The target is thiosulfate sulfurtransferase like domain containing 1.

Target sequence: MAGGSRAPSPAPTVSLPELRSLLASGQARLIDVRSREEVAAGTIPGALNIPVSELESALQMEPAAFQALYSAEKPKREDENLIFFCQVGKRGSQATQLARGLGYTGARNYAGAYREWLEKDG

Starting binder: SSKELQAELDRLAEENARRQEQLGILENYIDALSKRIERDGGQSPRLKRLLELAKSRRDELKAMIRKTVEMYEELERRQQ

The two are predicted to dock like this:
């Protein structure tokens, strides 16, 4: 064995059609993990921006702290449709694996990401 | 048009009011967290990291407020 760790398995994903359905029914919580500069140029409507560099701290802080810092309710660990995305998919996959490791077992990655959203809705 | 400019001025004022409210909540949280850390003798690295994140968010919110005020003043000049 070469002794190095393997890349993690791909995070679970959600397709654009399923994402649209979940957003329309109010069943999805969408997190844009791009930088604040990227999000200033636009994001998916309803998404909360939590840059991937902050995500571990954000998901571990108390709900009152999360509300104060992000002006939004903290996701619950039992939420089934906590969906992360970024520009092209990589950071979204990292965010999903991190969230699942913290007990958010319903976390999924919108792998089409903001690039796909712009191509098909913008 | 003067009516379109006034509508945008009103939108910016409303946006600024919302952000000022958010800033107030965040600053109260920062103050409370600072006092907690002081009472605990400064021995909580986790709380200190949270405080630094909260201060970073405050600074970003202040920057957004400044930009909104600049846009408001620019549009207000055009009404004259």
């Amino acid at each position: 064995m070469a002794g190095g760790s393997r890349a993690p398995s791909p995070a679970p994903t959600v397709s654009l059609p399923e994402l649209r359905s979940l957003l329309a029914s109010g069943q999805a919580r969408l997190i844009d993990v791009r930088s604040r500069e990227e999000v200033a140029a636009g994001t998916i409507p309803g998404a909360l921006n939590i840059p991937v560099s902050e995500l571990e701290s954000a998901l571990q802080m108390e709900p009152a702290a999360f509300q104060a810092l992000y002006s939004a309710e903290k996701p619950k660990r039992e939420d089934e449709n906590l969906i992360f995305f970024c520009q092209v998919g990589k950071r979204g996959s990292q965010a999903t694996q991190l969230a699942r490791g913290l007990g958010y077992t319903g976390a999924r990655n919108y792998a089409g990401a903001y690039r796909e959203w712009l191509e098909k809705d913008g | 048009s003067s009516k379109e400019l006034q509508a945008e001025l009103d939108r910016l004022a409303e946006e600024n009011a919302r952000r000022q409210e958010q800033l107030g909540i965040l600053e109260n949280y920062i103050d409370a967290l600072s006092k907690r850390i002081e009472r605990d003798g400064g021995q909580s690295p986790r709380l200190k990291r949270l405080l630094e994140l909260a201060k970073s968010r405050r600074d970003e919110l202040k920057a957004m407020i400044r930009k909104t005020v600049e846009m408001y003043e620019e549009l207000e000049r055009r009404q004259q």

All structures and binding effects described here are computed predictions rather than measurements.

## Mutant 1

Problem: The starting binder is the working design until a mutant improves on it. What happens on swapping its alanine 32 to aspartate and leucine 53 to valine?

Solution: Computed binding goes down sharply. Leu53, on the binder's second helix, rests against target Glu54 and Leu69, while first-helix Ala32 makes no lasting contact. Valine may be too short, but the mutant cannot be placed reliably, and either swap could be responsible.

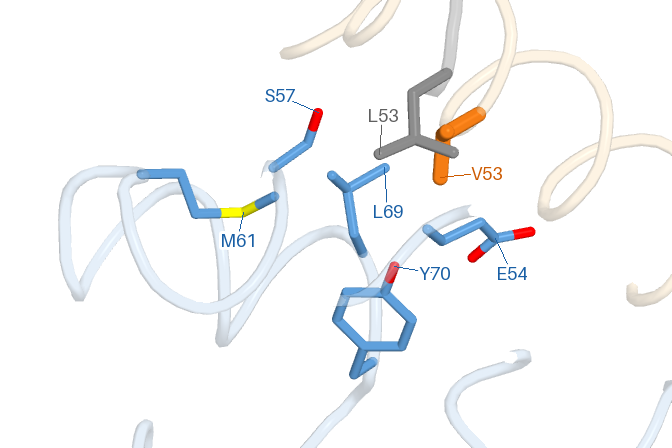
Leucine 53 to valine near target Glu54 and Leu69, with the old side chain gray, the new orange and target residues blue. Only one of the repeated predictions is pictured each time, with dashes for its possible hydrogen bonds; the discussion ignores those that don't recur across predictions.

## Mutant 2

Problem: How do isoleucine 25 to tryptophan and tyrosine 29 to valine fare on the first helix?

Solution: They send computed binding down. Both original residues touch target Ala68, and Tyr29 also covers target Ala65 and Leu69. The new contacts are uncertain, but the altered sizes may fit this nonpolar patch poorly.

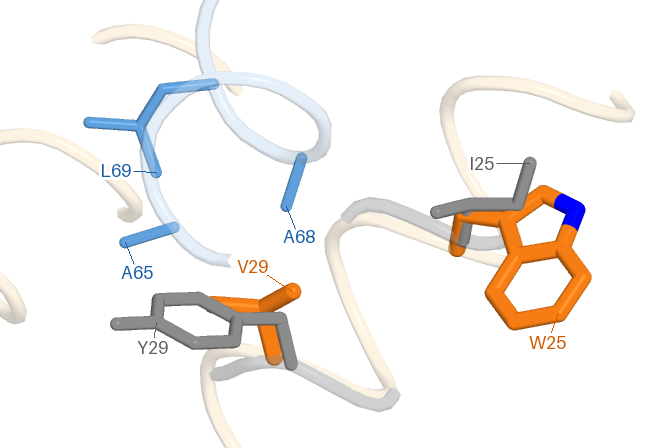
Isoleucine 25 to tryptophan and tyrosine 29 to valine, overlaid on the earlier pose beside target Ala65, Ala68 and Leu69.

## Mutant 3

Problem: What follows from leucine 50 to isoleucine and arginine 57 to proline on the second helix?

Solution: Computed binding goes far down. Leu50 normally meets target Met61, while Arg57 lies against target Leu69 and hydrogen-bonds to its backbone. Proline cannot donate that bond and tends to disrupt helices, a plausible cause.

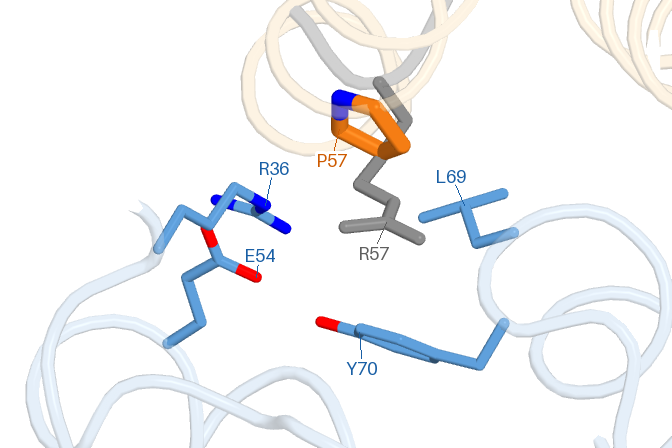
Arginine 57 to proline, overlaid on the earlier pose near target Leu69.

## Mutant 4

Problem: What about leucine 26 to tryptophan with arginine 57 to glutamate?

Solution: Computed binding drops steeply. Both original residues contact target Leu69, Leu26 from the first helix. Glutamate removes a positive charge near target Arg36 but cannot donate the backbone hydrogen bond, and tryptophan may crowd the site.

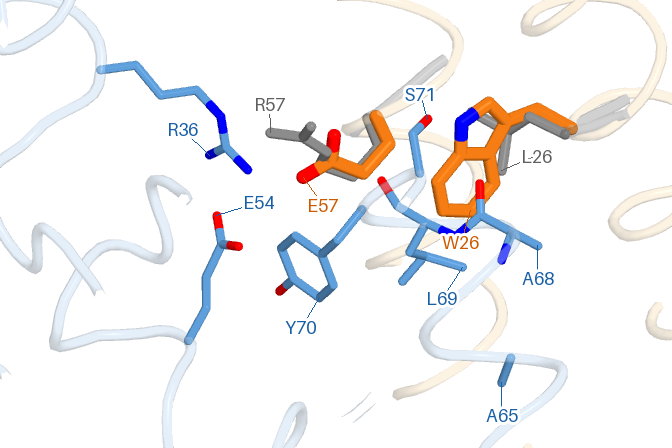
Leucine 26 to tryptophan and arginine 57 to glutamate, overlaid on the earlier pose near target Arg36 and Leu69.

## Mutant 5

Problem: How does tyrosine 29 to phenylalanine fare alongside arginine 57 to proline?

Solution: The pair takes computed binding far down, leaving no dependable bound model. Phenylalanine retains the ring that covers target Ala65, Ala68 and Leu69, so proline is the likelier cause.

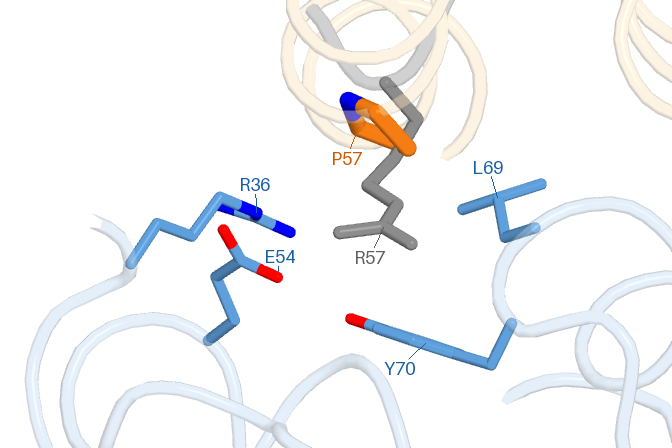
Arginine 57 to proline, overlaid on the earlier pose by target Arg36 and Leu69.

## Mutant 6

Problem: What comes of glutamine 22 to phenylalanine and leucine 53 to isoleucine?

Solution: Computed binding goes down. First-helix Gln22 touches target Ser71, a polar neighbor that may suit phenylalanine poorly. Isoleucine also reshapes the side chain facing target Glu54 and Leu69, and this mutant cannot separate the two effects.

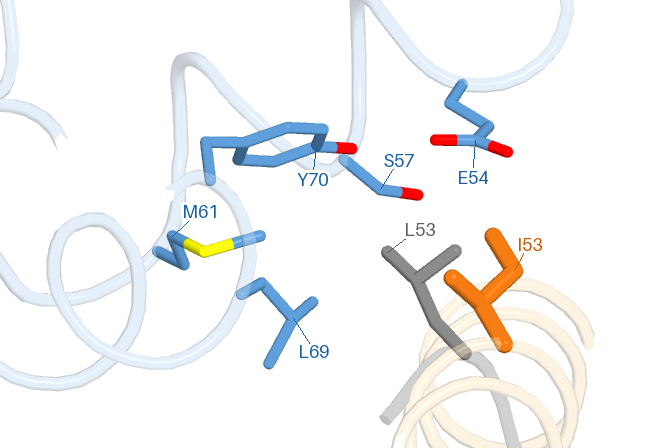
Leucine 53 to isoleucine beside target Glu54 and Leu69.

## Mutant 7

Problem: What do leucine 26 to tyrosine and arginine 57 to glutamine do?

Solution: Computed binding falls a long way. Both swaps alter residues that hold target Leu69. Glutamine can donate hydrogen bonds but may not reach the backbone as arginine does, while tyrosine adds bulk.

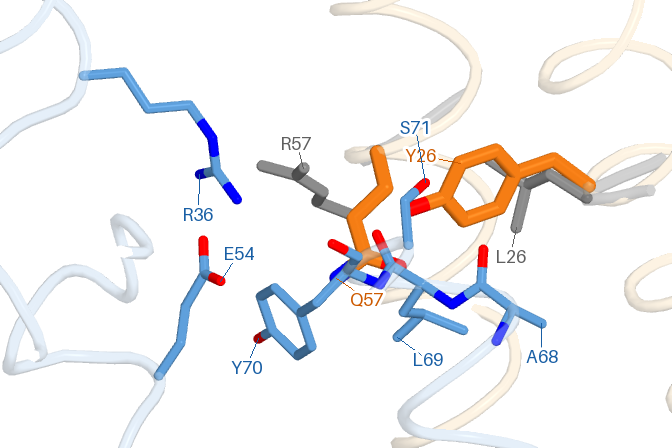
Leucine 26 to tyrosine and arginine 57 to glutamine, overlaid on the earlier pose around target Leu69.

## Mutant 8

Problem: How about glutamine 22 to tyrosine with arginine 57 to isoleucine?

Solution: Again computed binding goes down sharply. Tyrosine brings a large ring to the position by target Ser71, and isoleucine's side chain cannot hydrogen-bond to target Leu69. The repeated large losses suggest that binder Arg57 matters.

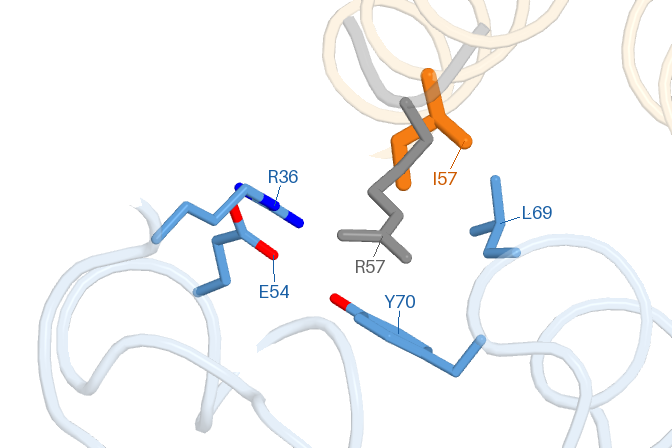
Arginine 57 to isoleucine near target Arg36 and Leu69.

## Mutant 9

Problem: What results from tyrosine 29 to phenylalanine and alanine 54 to valine?

Solution: Computed binding goes down. Tyr29 and Ala54 contact target Leu69 from different binder helices. Valine may overfill alanine's space, though the mutant's placement is too uncertain to tell.

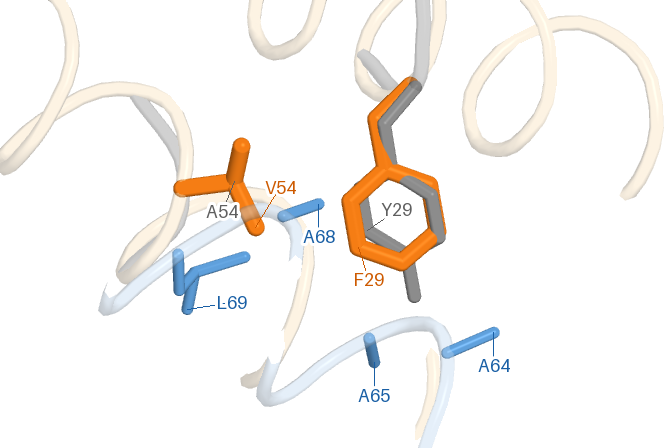
Tyrosine 29 to phenylalanine and alanine 54 to valine, overlaid on the earlier pose near target Ala65 and Leu69.

## Mutant 10

Problem: Where do leucine 53 to valine and arginine 57 to serine lead?

Solution: They push computed binding far down. Both shorten side chains that lie against target Leu69, probably sacrificing packing and the backbone hydrogen bond together.

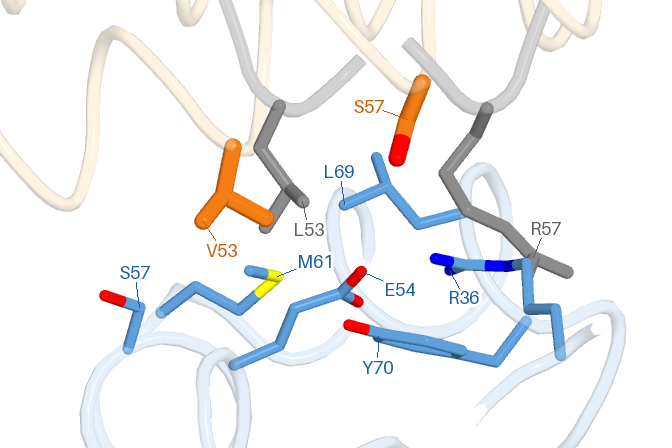
Leucine 53 to valine and arginine 57 to serine near target Glu54 and Leu69.

## Mutant 11

Problem: What happens with alanine 32 to valine and arginine 36 to methionine on the binder's first helix?

Solution: Computed binding moves down. Neither original residue touches the target consistently, so contacts do not explain the loss.

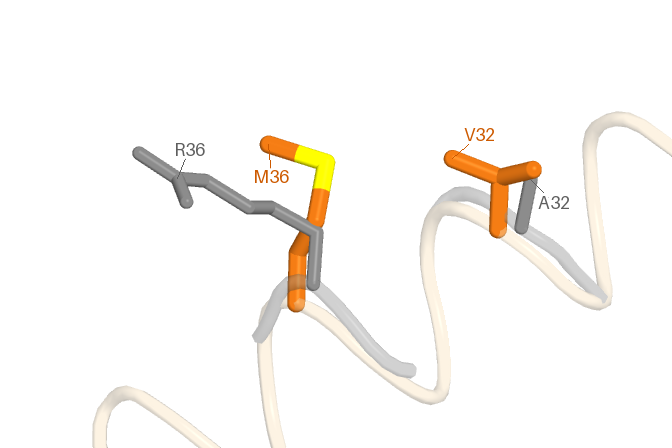
Binder alanine 32 to valine and arginine 36 to methionine, with no target residue close enough to draw.

## Mutant 12

Problem: What does leucine 53 to isoleucine do alone?

Solution: Computed binding goes up, and this becomes the working design. Ile53 still meets target Glu54 and Leu69, and binder Arg49 gains a hydrogen bond to the backbone of target Ser53. Different branching at the same size may seat the helix better. Mutant 6's loss now points toward its phenylalanine.

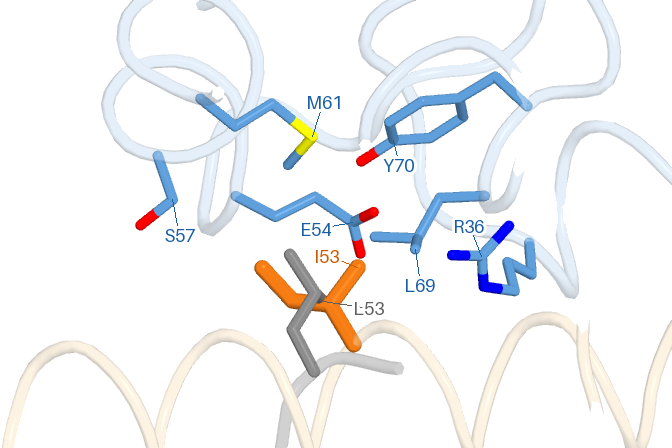
Leucine 53 to isoleucine among target Glu54, Leu69 and Tyr70.

## Mutant 13

Problem: How does the new working design respond to leucine 50 to alanine?

Solution: Its computed binding goes down steeply. Leu50 leans on target Met61, which alanine's single methyl group probably cannot reach.

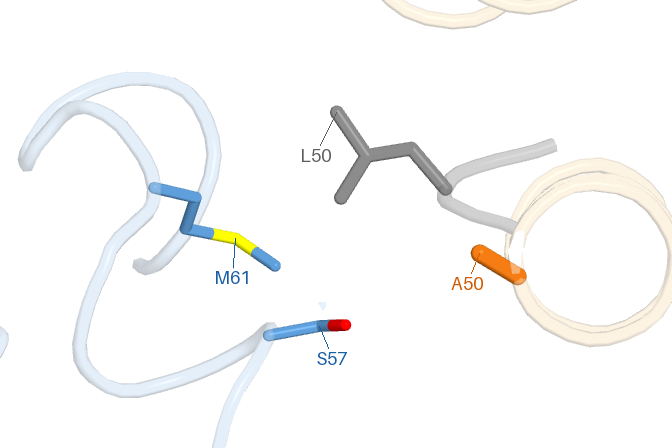
Leucine 50 to alanine near target Ser57 and Met61.

## Mutant 14

Problem: What is the effect of arginine 49 to tyrosine on the second helix?

Solution: Computed binding goes down, so Arg49 stays. No trustworthy bound model emerges, but a rigid ring may be unable to reproduce flexible arginine's hydrogen bond to target Ser53.

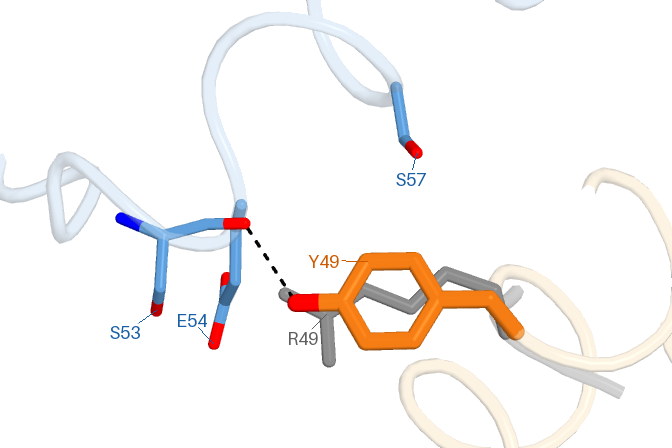
Arginine 49 to tyrosine near target Ser53, Glu54 and Ser57.

## Mutant 15

Problem: What comes of tyrosine 29 to phenylalanine with leucine 50 to glutamine?

Solution: Computed binding goes up, and both swaps join the working design. Phe29 covers target Ala65, Ala68 and Leu69, a nonpolar patch with little apparent need for a hydroxyl. Gln50 keeps the contact with target Met61, suggesting that reach counts more than greasiness there. Neither swap can be credited alone.

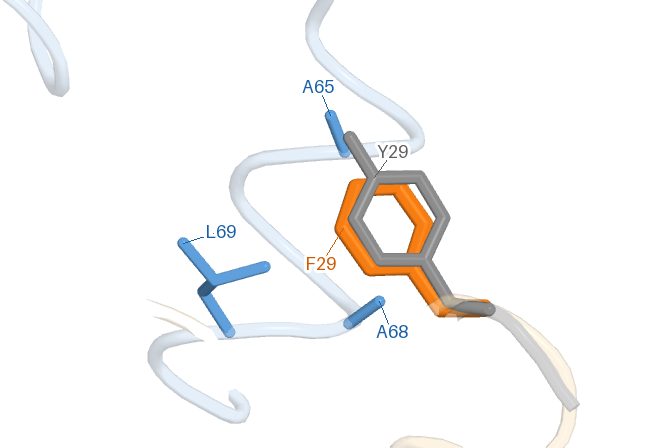
Tyrosine 29 to phenylalanine beside target Ala65, Ala68 and Leu69.

## Mutant 16

Problem: How do isoleucine 53 to histidine and glutamate 60 to methionine fare on the second helix?

Solution: Computed binding goes far down. Histidine's polar ring may fit poorly against target Glu54 and Leu69, and methionine forfeits Glu60's salt bridge to target Arg36. Either could contribute.

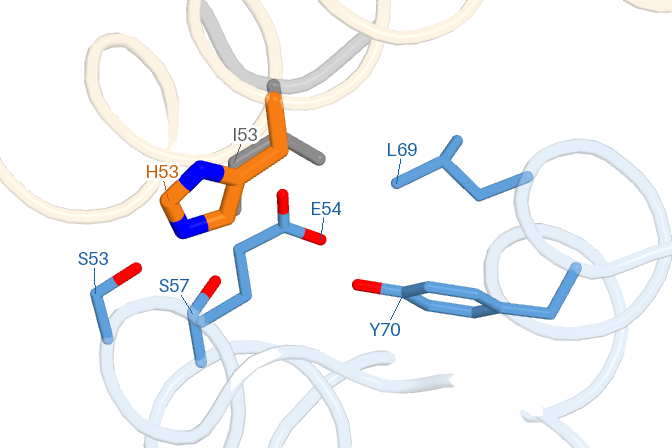
Isoleucine 53 to histidine near target Glu54 and Leu69.

## Mutant 17

Problem: What follows from glutamine 22 to arginine and glutamate 60 to phenylalanine?

Solution: Computed binding goes up sharply, and both swaps are kept. Arg22 only grazes target Ser71, where Gln22 rests against it. Phe60 gives up the salt bridge but lies against target Arg36 and Glu37, and aromatic rings often pair well with arginine. That may explain the gain, though the swaps are not tested separately.

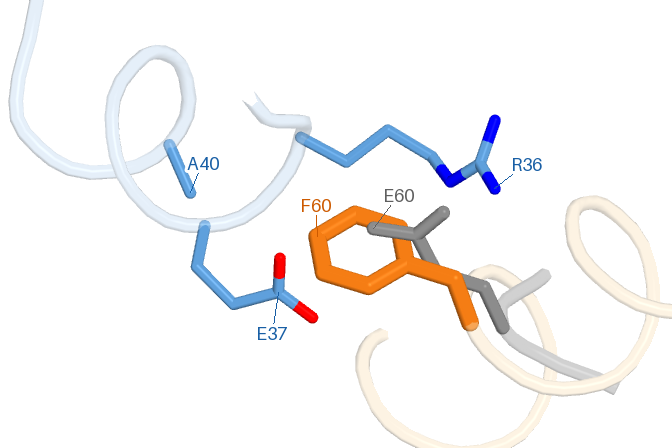
Glutamate 60 to phenylalanine beside target Arg36, Glu37 and Ala40.

## What the target wants

Mutant 17 is the best design, with computed binding far above the start. It carries Arg22, Phe29, Gln50, Ile53 and Phe60.

Final binder: SSKELQAELDRLAEENARRQERLGILENFIDALSKRIERDGGQSPRLKRQLEIAKSRRDFLKAMIRKTVEMYEELERRQQ

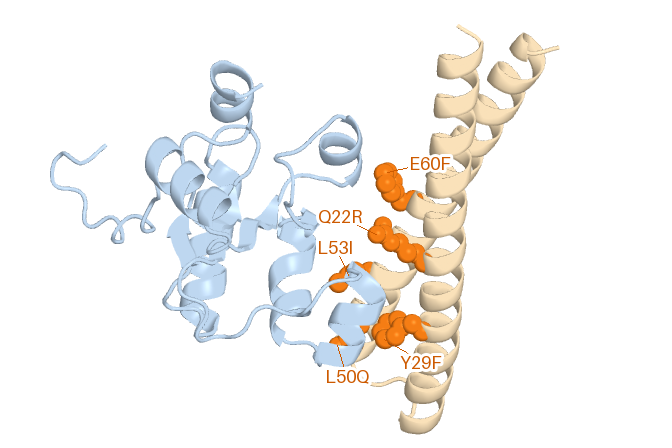
The final complex, with the target pale blue, the binder pale orange and changed side chains as orange spheres.

The predictions favor surrounding target Leu69 with an aromatic ring at binder position 29, isoleucine at 53, a small alanine at 54 and arginine at 57. Despite the like charge of target Arg36 nearby, binder Arg57 in the final model hydrogen-bonds to the target's Leu69 backbone, touches its Tyr70 and forms a salt bridge with its Glu54.

Around this core, they favor binder Arg49 reaching the target Ser53 backbone, a side chain at 50 long enough to meet target Met61, and Phe60 against target Arg36 and Glu37, tested only together with binder Arg22. Binder Ser56 adds a hydrogen bond to target Arg36.

They disfavor alanine at binder position 50 and tyrosine at 49. On the weaker evidence of paired swaps, they also disfavor replacing Arg57, putting valine or histidine at 53, and adding bulk at 25, 26 or 54.